Student: What is the target, and where does the binder sit?

Tutor: It is a winged helix-turn-helix transcriptional regulator from Corynebacterium. The site combines a strand edge, which pairs with the first strand of a 64-residue minibinder, and a helix that lies against the binder's sheet and helix. All structures and outcomes here are computed, and none is measured.

Student: The target sequence is: MPHSTPTTAELAARLTALEERVSELEHGATTEKTIDAAAAGTVHFSGEVALPMGEVKYQWVRPVDLLIETAWEDSFSRISALAHPLRAQILRHLLRQAASVAELVSAEVVSSAGTAYHHISALETAGWVVKQRGVYSIPPARIVPLLCLIACGENH

The starting binder, our first baseline, is: MGKPYMPYVLWSVNGKSKLDVDLFSGDIVASLAIYIDKNTTADEVEREVEKFIDEFVERVRRAQ

Here is the predicted structure of the unmutated complex.
Amino acid sequence: MPHSTPTTAELAARLTALEERVSELEHGATTEKTIDAAAAGTVHFSGEVALPMGEVKYQWVRPVDLLIETAWEDSFSRISALAHPLRAQILRHLLRQAASVAELVSAEVVSSAGTAYHHISALETAGWVVKQRGVYSIPPARIVPLLCLIACGENH
Amino acid sequence: MGKPYMPYVLWSVNGKSKLDVDLFSGDIVASLAIYIDKNTTADEVEREVEKFIDEFVERVRRAQ
């Protein structure tokens, strides 16, 4: 397929090559004097998601020590906003298409506009949805984290 | 230097695209955001990230 503008796949391939340059920085450092933030290991999560509205490629890594030291209250505040069946239904719909409150009611995702505004306000405050001209959507950068949280809830 | 990492988020939604890139090594952290439109080329994005990496490397070297 001819590409006159960059695709997500083309840009990701270029980023992969540039990551090799970043990894080469390790070879120039003295190992005895280097404080390695990854000494306790790293957490990796990633996703390549194609949805009707677009594509997201997400490649994330965090050192374990950084995650242990971060402000978990802030993280749990955002995560806890997801812990509601109606909010889950709203987010599932928004993964397929952006919607107004009227559209969510018409699609029977929520029973009333009042209920919808209550739950969407909580999701918006926690950063899981954004509003533009009365239409709500999930920020693209939040799609993979959201799906990872759903996957982490699986019973194994 | 500590082991460097370059996490990123790249998306293309509703005709808009964006790249967010972090670089970190120990305590040194840097972030870059590139908004991609129809006039943006892959070569331009690559060069901007290369410049970002080069600047980060120099900052890490100065901290040593």

Binder Asp22, in the second strand, forms a salt bridge with target Arg62, and loop residue Thr41 grazes target Pro6. If I introduce Asp22Asn and Thr41Ser, does binding go down?

Tutor: No, predicted binding holds steady, and the baseline stays. Asn22 only brushes target Trp60, while Ser41 meets target His3. The salt bridge seems dispensable here.

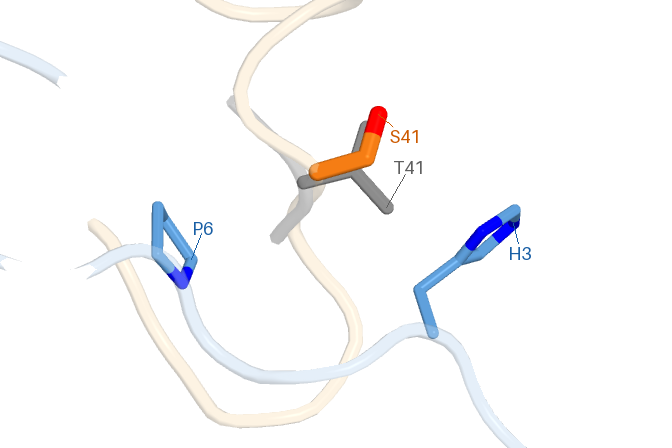
Thr41Ser near target His3 and Pro6, with the old side chain gray, the new one orange and target residues blue. Only one of the repeated predictions is pictured each time, with dashes for its possible hydrogen bonds; only those that persist from model to model count as bonds in the text.

Student: Binder loop residue Lys3 touches target Glu26, strand residue Val9 touches target Tyr58, Trp60 and Ala141, and helix residue Glu50 touches target Leu18. How does a candidate with Lys3Gln, Val9Ile and Glu50Leu fare?

Tutor: About equally in the prediction, so it is not kept. Ile9 and Leu50 retain those partners, Gln3 has no lasting contact, and binder Asp54 loses its salt bridge to target Arg21. Added hydrophobic bulk may offset the losses.

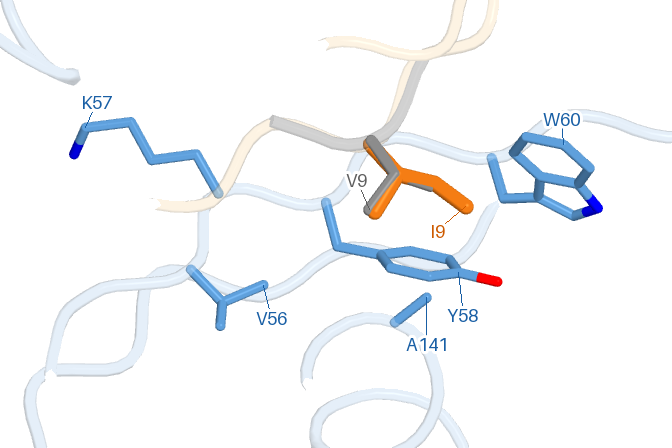
Val9Ile beside target Tyr58, Trp60 and Ala141.

Student: Binder Tyr8, in the first strand, rests on target Leu15 and pairs backbones with target Gln59. Helix residue Ala42 meets target Glu10 and Arg14. Is binding impaired by Tyr8Gln with Ala42Met?

Tutor: Yes, predicted binding is severely impaired, and no reliable pose emerges. Losing the aromatic ring or crowding the target helix could be responsible.

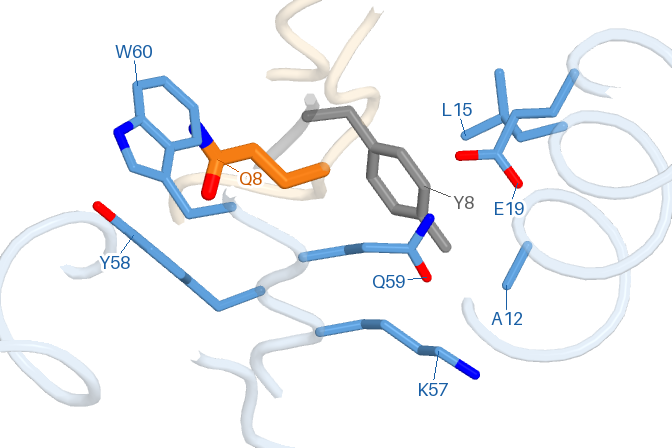
Tyr8Gln laid onto the baseline pose, near target Leu15 and Gln59.

Student: Binder Ser17, in the second strand, and Asp27, in a loop, lack stable target contacts. Is a candidate combining Ser17Met and Asp27Lys with Tyr8Trp, over target Leu15, a better binder?

Tutor: Yes, it is predicted to be better, and all three substitutions enter the baseline. Trp8 keeps tyrosine's contacts, adds target Ala12 and Lys57, and hydrogen-bonds to target Glu19. Met17 skims target residues near Thr7, and Lys27 finds no steady partner. The larger ring plausibly helps by spanning the target's helix and strand, though its effect is not isolated.

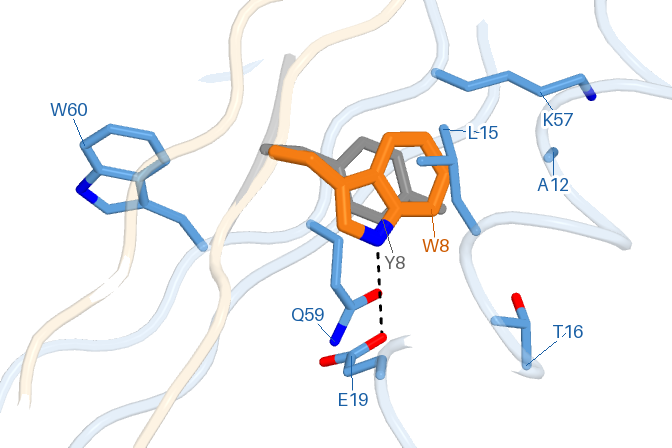
Tyr8Trp among target Ala12, Leu15, Glu19, Lys57 and Gln59.

Student: Binder Ser12 pairs backbones with target Glu55, and loop residue Lys38 grazes target His3 and Thr5. Do Ser12Asn and Lys38Glu lower binding?

Tutor: No, modelled binding holds, and the baseline stands. The contacts persist, probably because backbone pairing does not need serine and position 38 is peripheral.

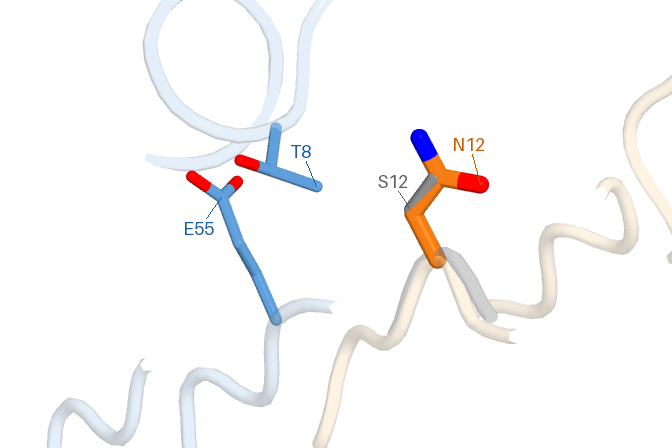
Ser12Asn near target Thr8 and Glu55.

Student: Binder loop residue Pro4 touches target Val22 and Glu26, Trp8 spans the target's helix and strand, and strand residue Trp11 lies against target Val56 and Pro140. How do Pro4Leu, Trp8Tyr and Trp11Leu fare together?

Tutor: Far worse, by prediction. Leu4 keeps its partners, but Tyr8 pairs with target Val61 instead of Gln59, and Leu11 moves to target Tyr58 and Ala141. The strand appears to slip by two residues. Since Tyr8 pairs with target Gln59 in the starting design, losing Trp11 as an anchor may contribute.

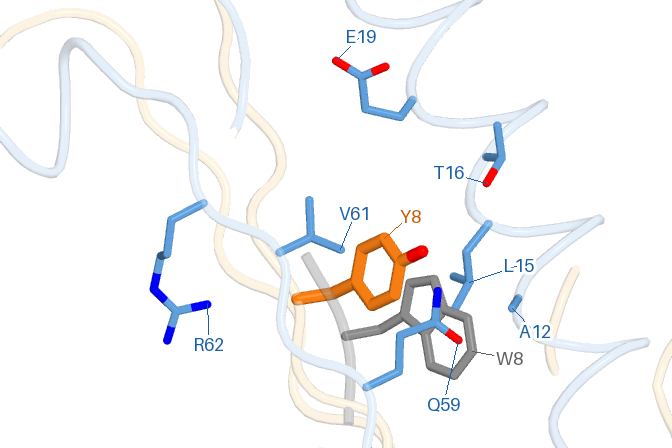
Trp8Tyr with target Leu15, Glu19, Gln59 and Val61.

Student: Suppose Pro4Ile replaces that proline beside target Val22 and Glu26, again with Trp8Tyr and Trp11Leu. Is binding impaired?

Tutor: Yes, predicted binding falls below the baseline, though less steeply. Ile4 keeps only target Val22, Tyr8 and Leu11 shift as before, and binder Asn14 loses its backbone bond to target Met53. This suggests that one or both tryptophans help align the strands.

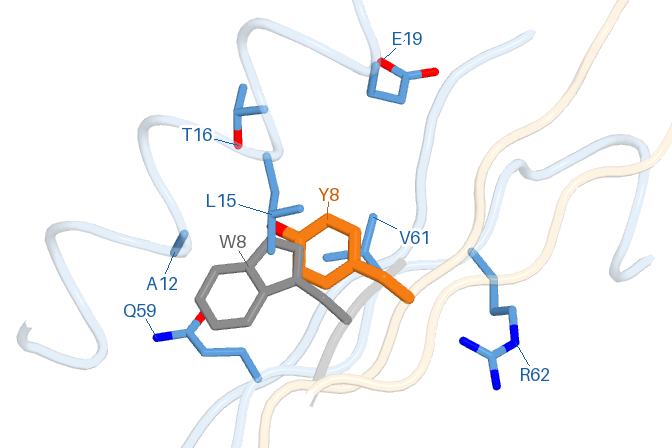
Trp8Tyr with target Leu15, Gln59, Val61 and Arg62.

Student: Binder Asp22 now only brushes target Trp60 and Arg62, helix residue Asp43 forms a salt bridge with target Arg14, and Trp8 covers target Ala12 and Leu15. Is the Trp8Gln, Asp22Trp, Asp43Gln version a better binder?

Tutor: No, it is predicted to be much poorer and cannot be placed with confidence. Both candidates carrying Gln8 behave this way, which hints that the position needs a ring, although each has other substitutions.

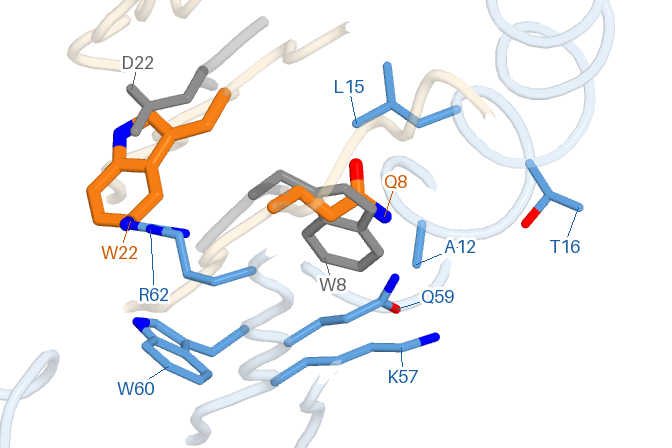
Trp8Gln and Asp22Trp near target Leu15, Gln59, Trp60 and Arg62.

Student: Binder Pro7, just before the first strand, sits against target Trp60 and Val61. Helix residue Glu46 lies along target Arg14 and forms a salt bridge with it. With Pro7Arg and Glu46Asp, does binding go down?

Tutor: Yes, computed binding drops sharply. Arg7 contacts target Tyr58 and Trp60, while binder Val9 loses target Trp60. The shorter Asp46 keeps the salt bridge but not the packing. A long, charged side chain may disturb the aromatic patch, though either substitution could matter.

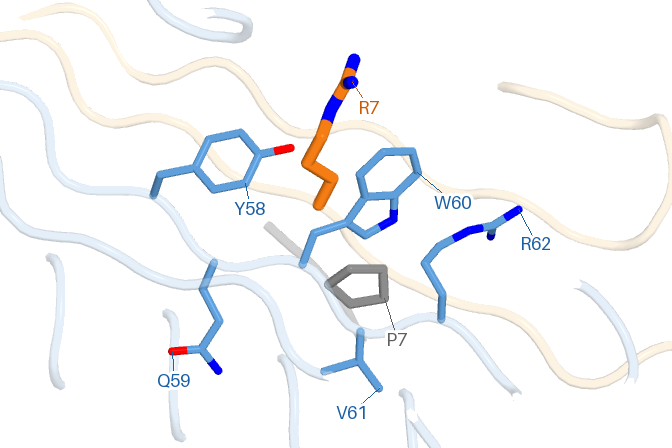
Pro7Arg beside target Tyr58, Trp60 and Val61.

Student: Binder Val9 faces target Tyr58, Trp60 and Ala141, and Phe24, in the second strand, rests on target Val61, Arg62 and Pro63. How does Val9Ile with Phe24Leu compare?

Tutor: It fares better in the prediction and becomes the baseline. Ile9 keeps the same partners, Leu24 touches its own only lightly, and binder Met6 gains target Leu15. Isoleucine's extra carbon may fill the hydrophobic patch better. However, Val9Ile brings no gain in its earlier combination, so Leu24 or the surrounding sequence may matter too.

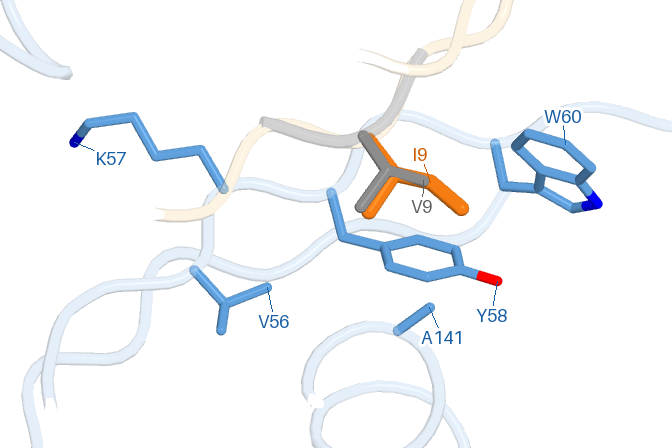
Val9Ile among target Val56, Tyr58, Trp60 and Ala141.

Student: Binder Pro4 meets target Val22 and Glu26, Pro7 meets target Trp60 and Val61, and Lys38 skims target His3 and Thr5. Do Pro4Ile, Pro7Ala and Lys38Glu impair binding?

Tutor: No, predicted binding is preserved, with no change of baseline. Ile4 retains target Val22, Ala7 retains target Trp60, and Glu38 stays marginal. New contacts, including binder Tyr5 with target Pro63, may compensate for those lost.

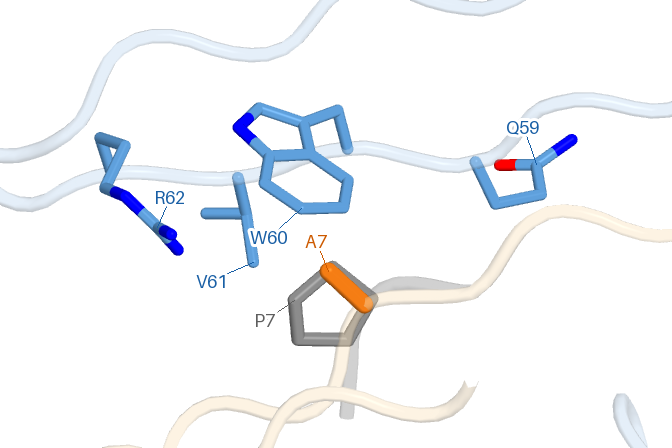
Pro7Ala beside target Trp60 and Val61.

Student: What about just Pro7Ala and Lys38Glu, at those same contacts? Is that a better binder?

Tutor: No, it is predicted to be on par, and is not adopted. Ala7 again holds target Trp60 without Val61. The matching outcome suggests that proline and isoleucine serve similarly at binder position 4.

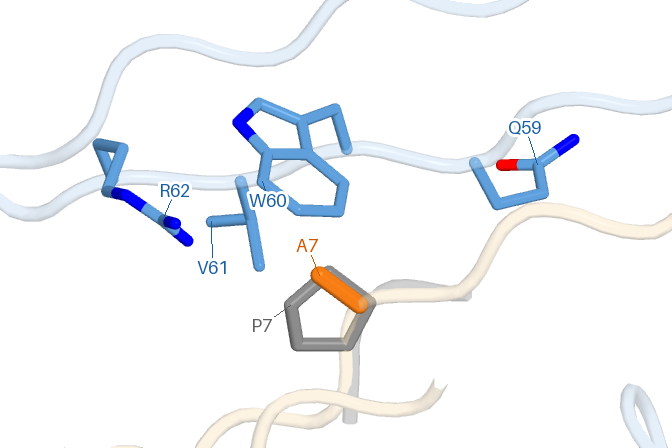
Pro7Ala near target Gln59, Trp60 and Val61.

Student: If I replace the same two prolines through Pro4Ile and Pro7Ala, and add Ser12Asn opposite target Glu55, does binding fall?

Tutor: No, it is expected to hold level, so the baseline remains. Ile4 touches target Val22, Ala7 touches target Trp60, and Asn12 keeps the backbone bond. Nonpolar replacements apparently suffice in this loop.

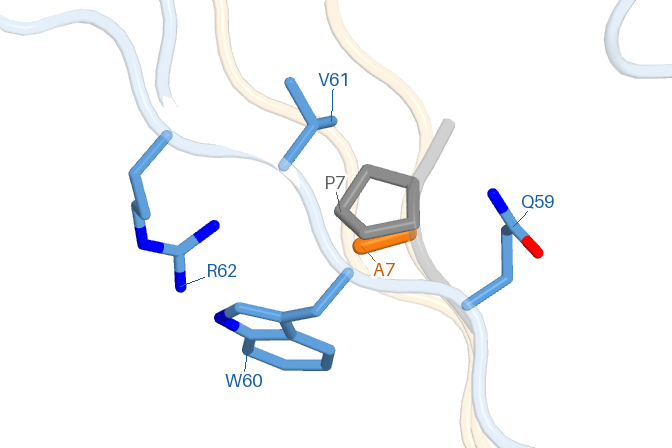
Pro7Ala with target Trp60, Val61 and Arg62.

Student: Binder Leu19, in the second strand, touches target Leu15, and Ile36, in the third, touches target Pro6. How do Leu19Tyr and Ile36Lys fare together with Pro7Asp, beside target Trp60?

Tutor: Much worse in the prediction, with no dependable pose to interpret. Two nonpolar contact residues become charged and another grows bulkier, and any of these changes could spoil the fit.

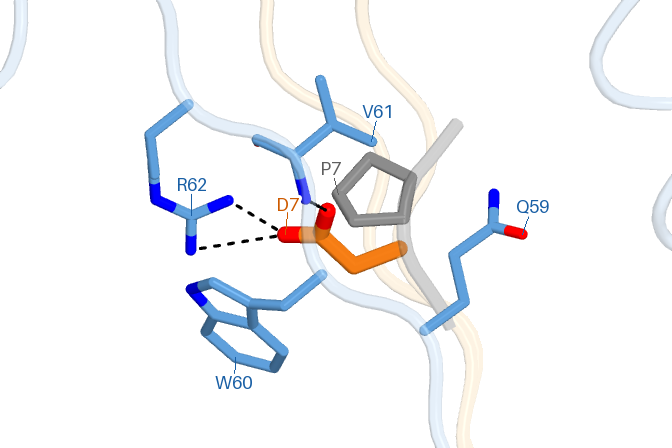
Pro7Asp beside target Trp60 and Val61.

Student: Is binding impaired by only Pro7Ala and Ser12Asn, where the old residues meet target Trp60 and Val61, and target Glu55, respectively?

Tutor: No, modelled binding is maintained, and the baseline is unchanged. Ala7 keeps target Trp60 and Asn12 its backbone pairing. Alanine is tolerated in every combination tried, perhaps because it is compact and uncharged, like proline.

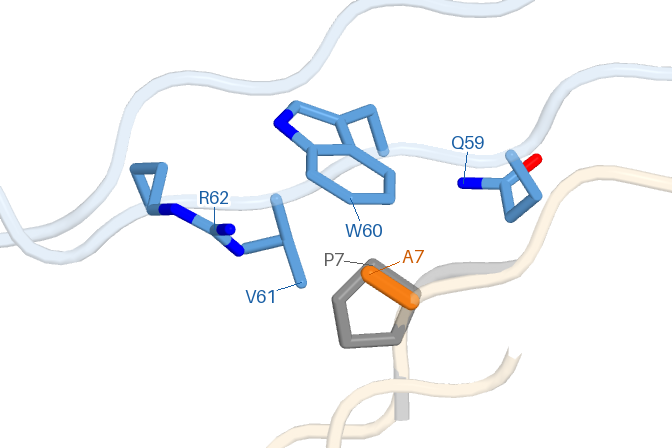
Pro7Ala alongside target Gln59, Trp60, Val61 and Arg62.

Student: Binder Leu19 rests on target Leu15, Leu24 grazes target Val61 through Pro63, and Lys38 grazes target His3 and Thr5. Is the Leu19Met, Leu24Met, Lys38Val version a better binder?

Tutor: No, it is a far poorer one by prediction. The binder shifts, none of the new residues holds a target contact, and binder Trp8 loses its hydrogen bond to target Glu19. The branched leucines may seat the sheet better than flexible methionines, but Val38 could also be responsible.

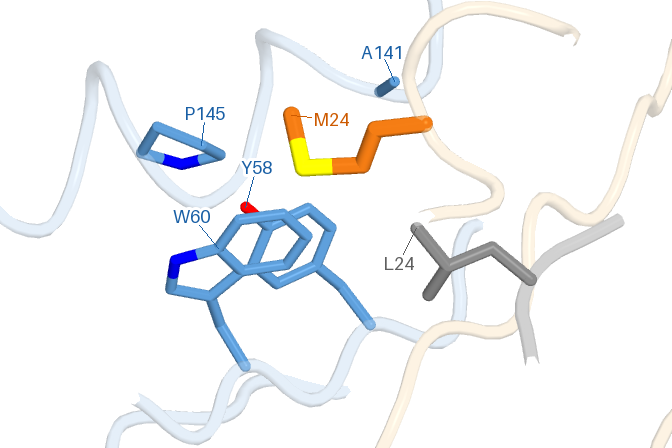
Leu24Met, with the baseline laid onto the candidate's pose, near target Tyr58, Trp60, Ala141 and Pro145.

Student: In the binder's loops, Lys3 touches target Glu26 and Thr41 touches target His3. How does Lys3Tyr with Thr41Leu fare?

Tutor: It is predicted to fare far worse. Both positions keep their partners, yet binder Met6, Val13 and Ile53 lose target Val22, Gly54 and Leu18, respectively. The local contacts do not explain so large a drop.

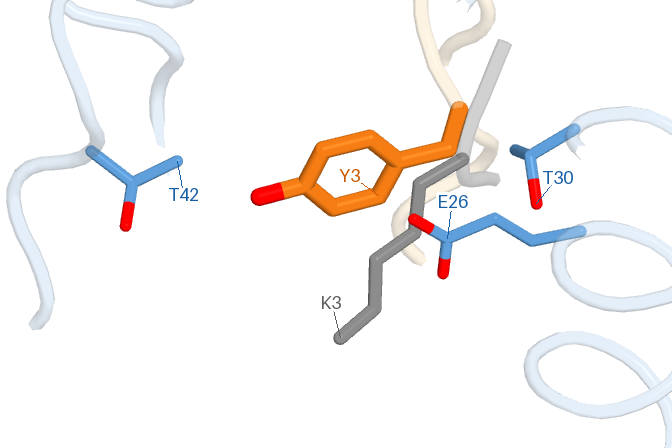
Lys3Tyr near target Glu26, Thr30 and Thr42.

Student: Which design is best overall?

Tutor: The baseline carrying Tyr8Trp, Val9Ile, Ser17Met, Phe24Leu and Asp27Lys. It is predicted to bind far better than the start, with a confidently modelled interface. Its sequence is: MGKPYMPWILWSVNGKMKLDVDLLSGKIVASLAIYIDKNTTADEVEREVEKFIDEFVERVRRAQ

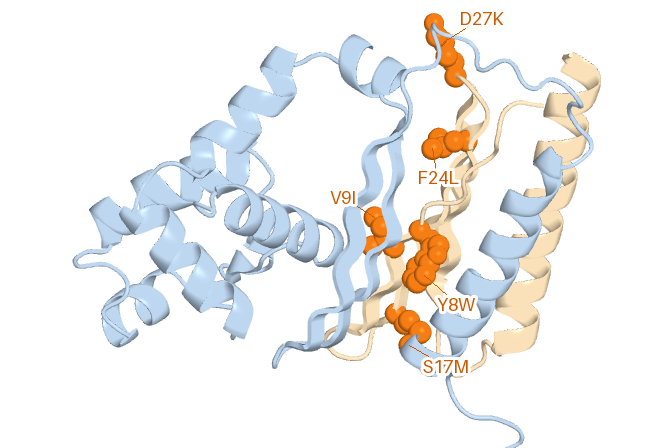
The final complex, with the target pale blue, the binder pale orange and side chains that differ from the start as orange spheres.

Student: What does this target want from a binder?

Tutor: The predictions favor a strand whose backbone, at binder positions 8, 10, 12 and 14, pairs with target Gln59, Lys57, Glu55 and Met53. On one face, binder Trp8 and Leu10 reach the target helix. On the other, binder Ile9 and Trp11 cover the hydrophobic surface around target Tyr58, Trp60 and Pro140.

The favored design also has leucines at binder positions 19 and 24, and a compact nonpolar residue at 7. Its helix lays Val45, Val49, Ile53 and Val57 along the target helix, while Asp43 and Glu46 pair with target Arg14, and Glu50 with target Arg21. Binder positions 4, 12 and 38 allow some variation.

Because the substitutions come in groups, the cautions are inferences. The predictions argue against glutamine at 8, giving up both strand tryptophans, charge at 7, replacing Leu19, and combining Tyr3 with Leu41 in the binder's loops.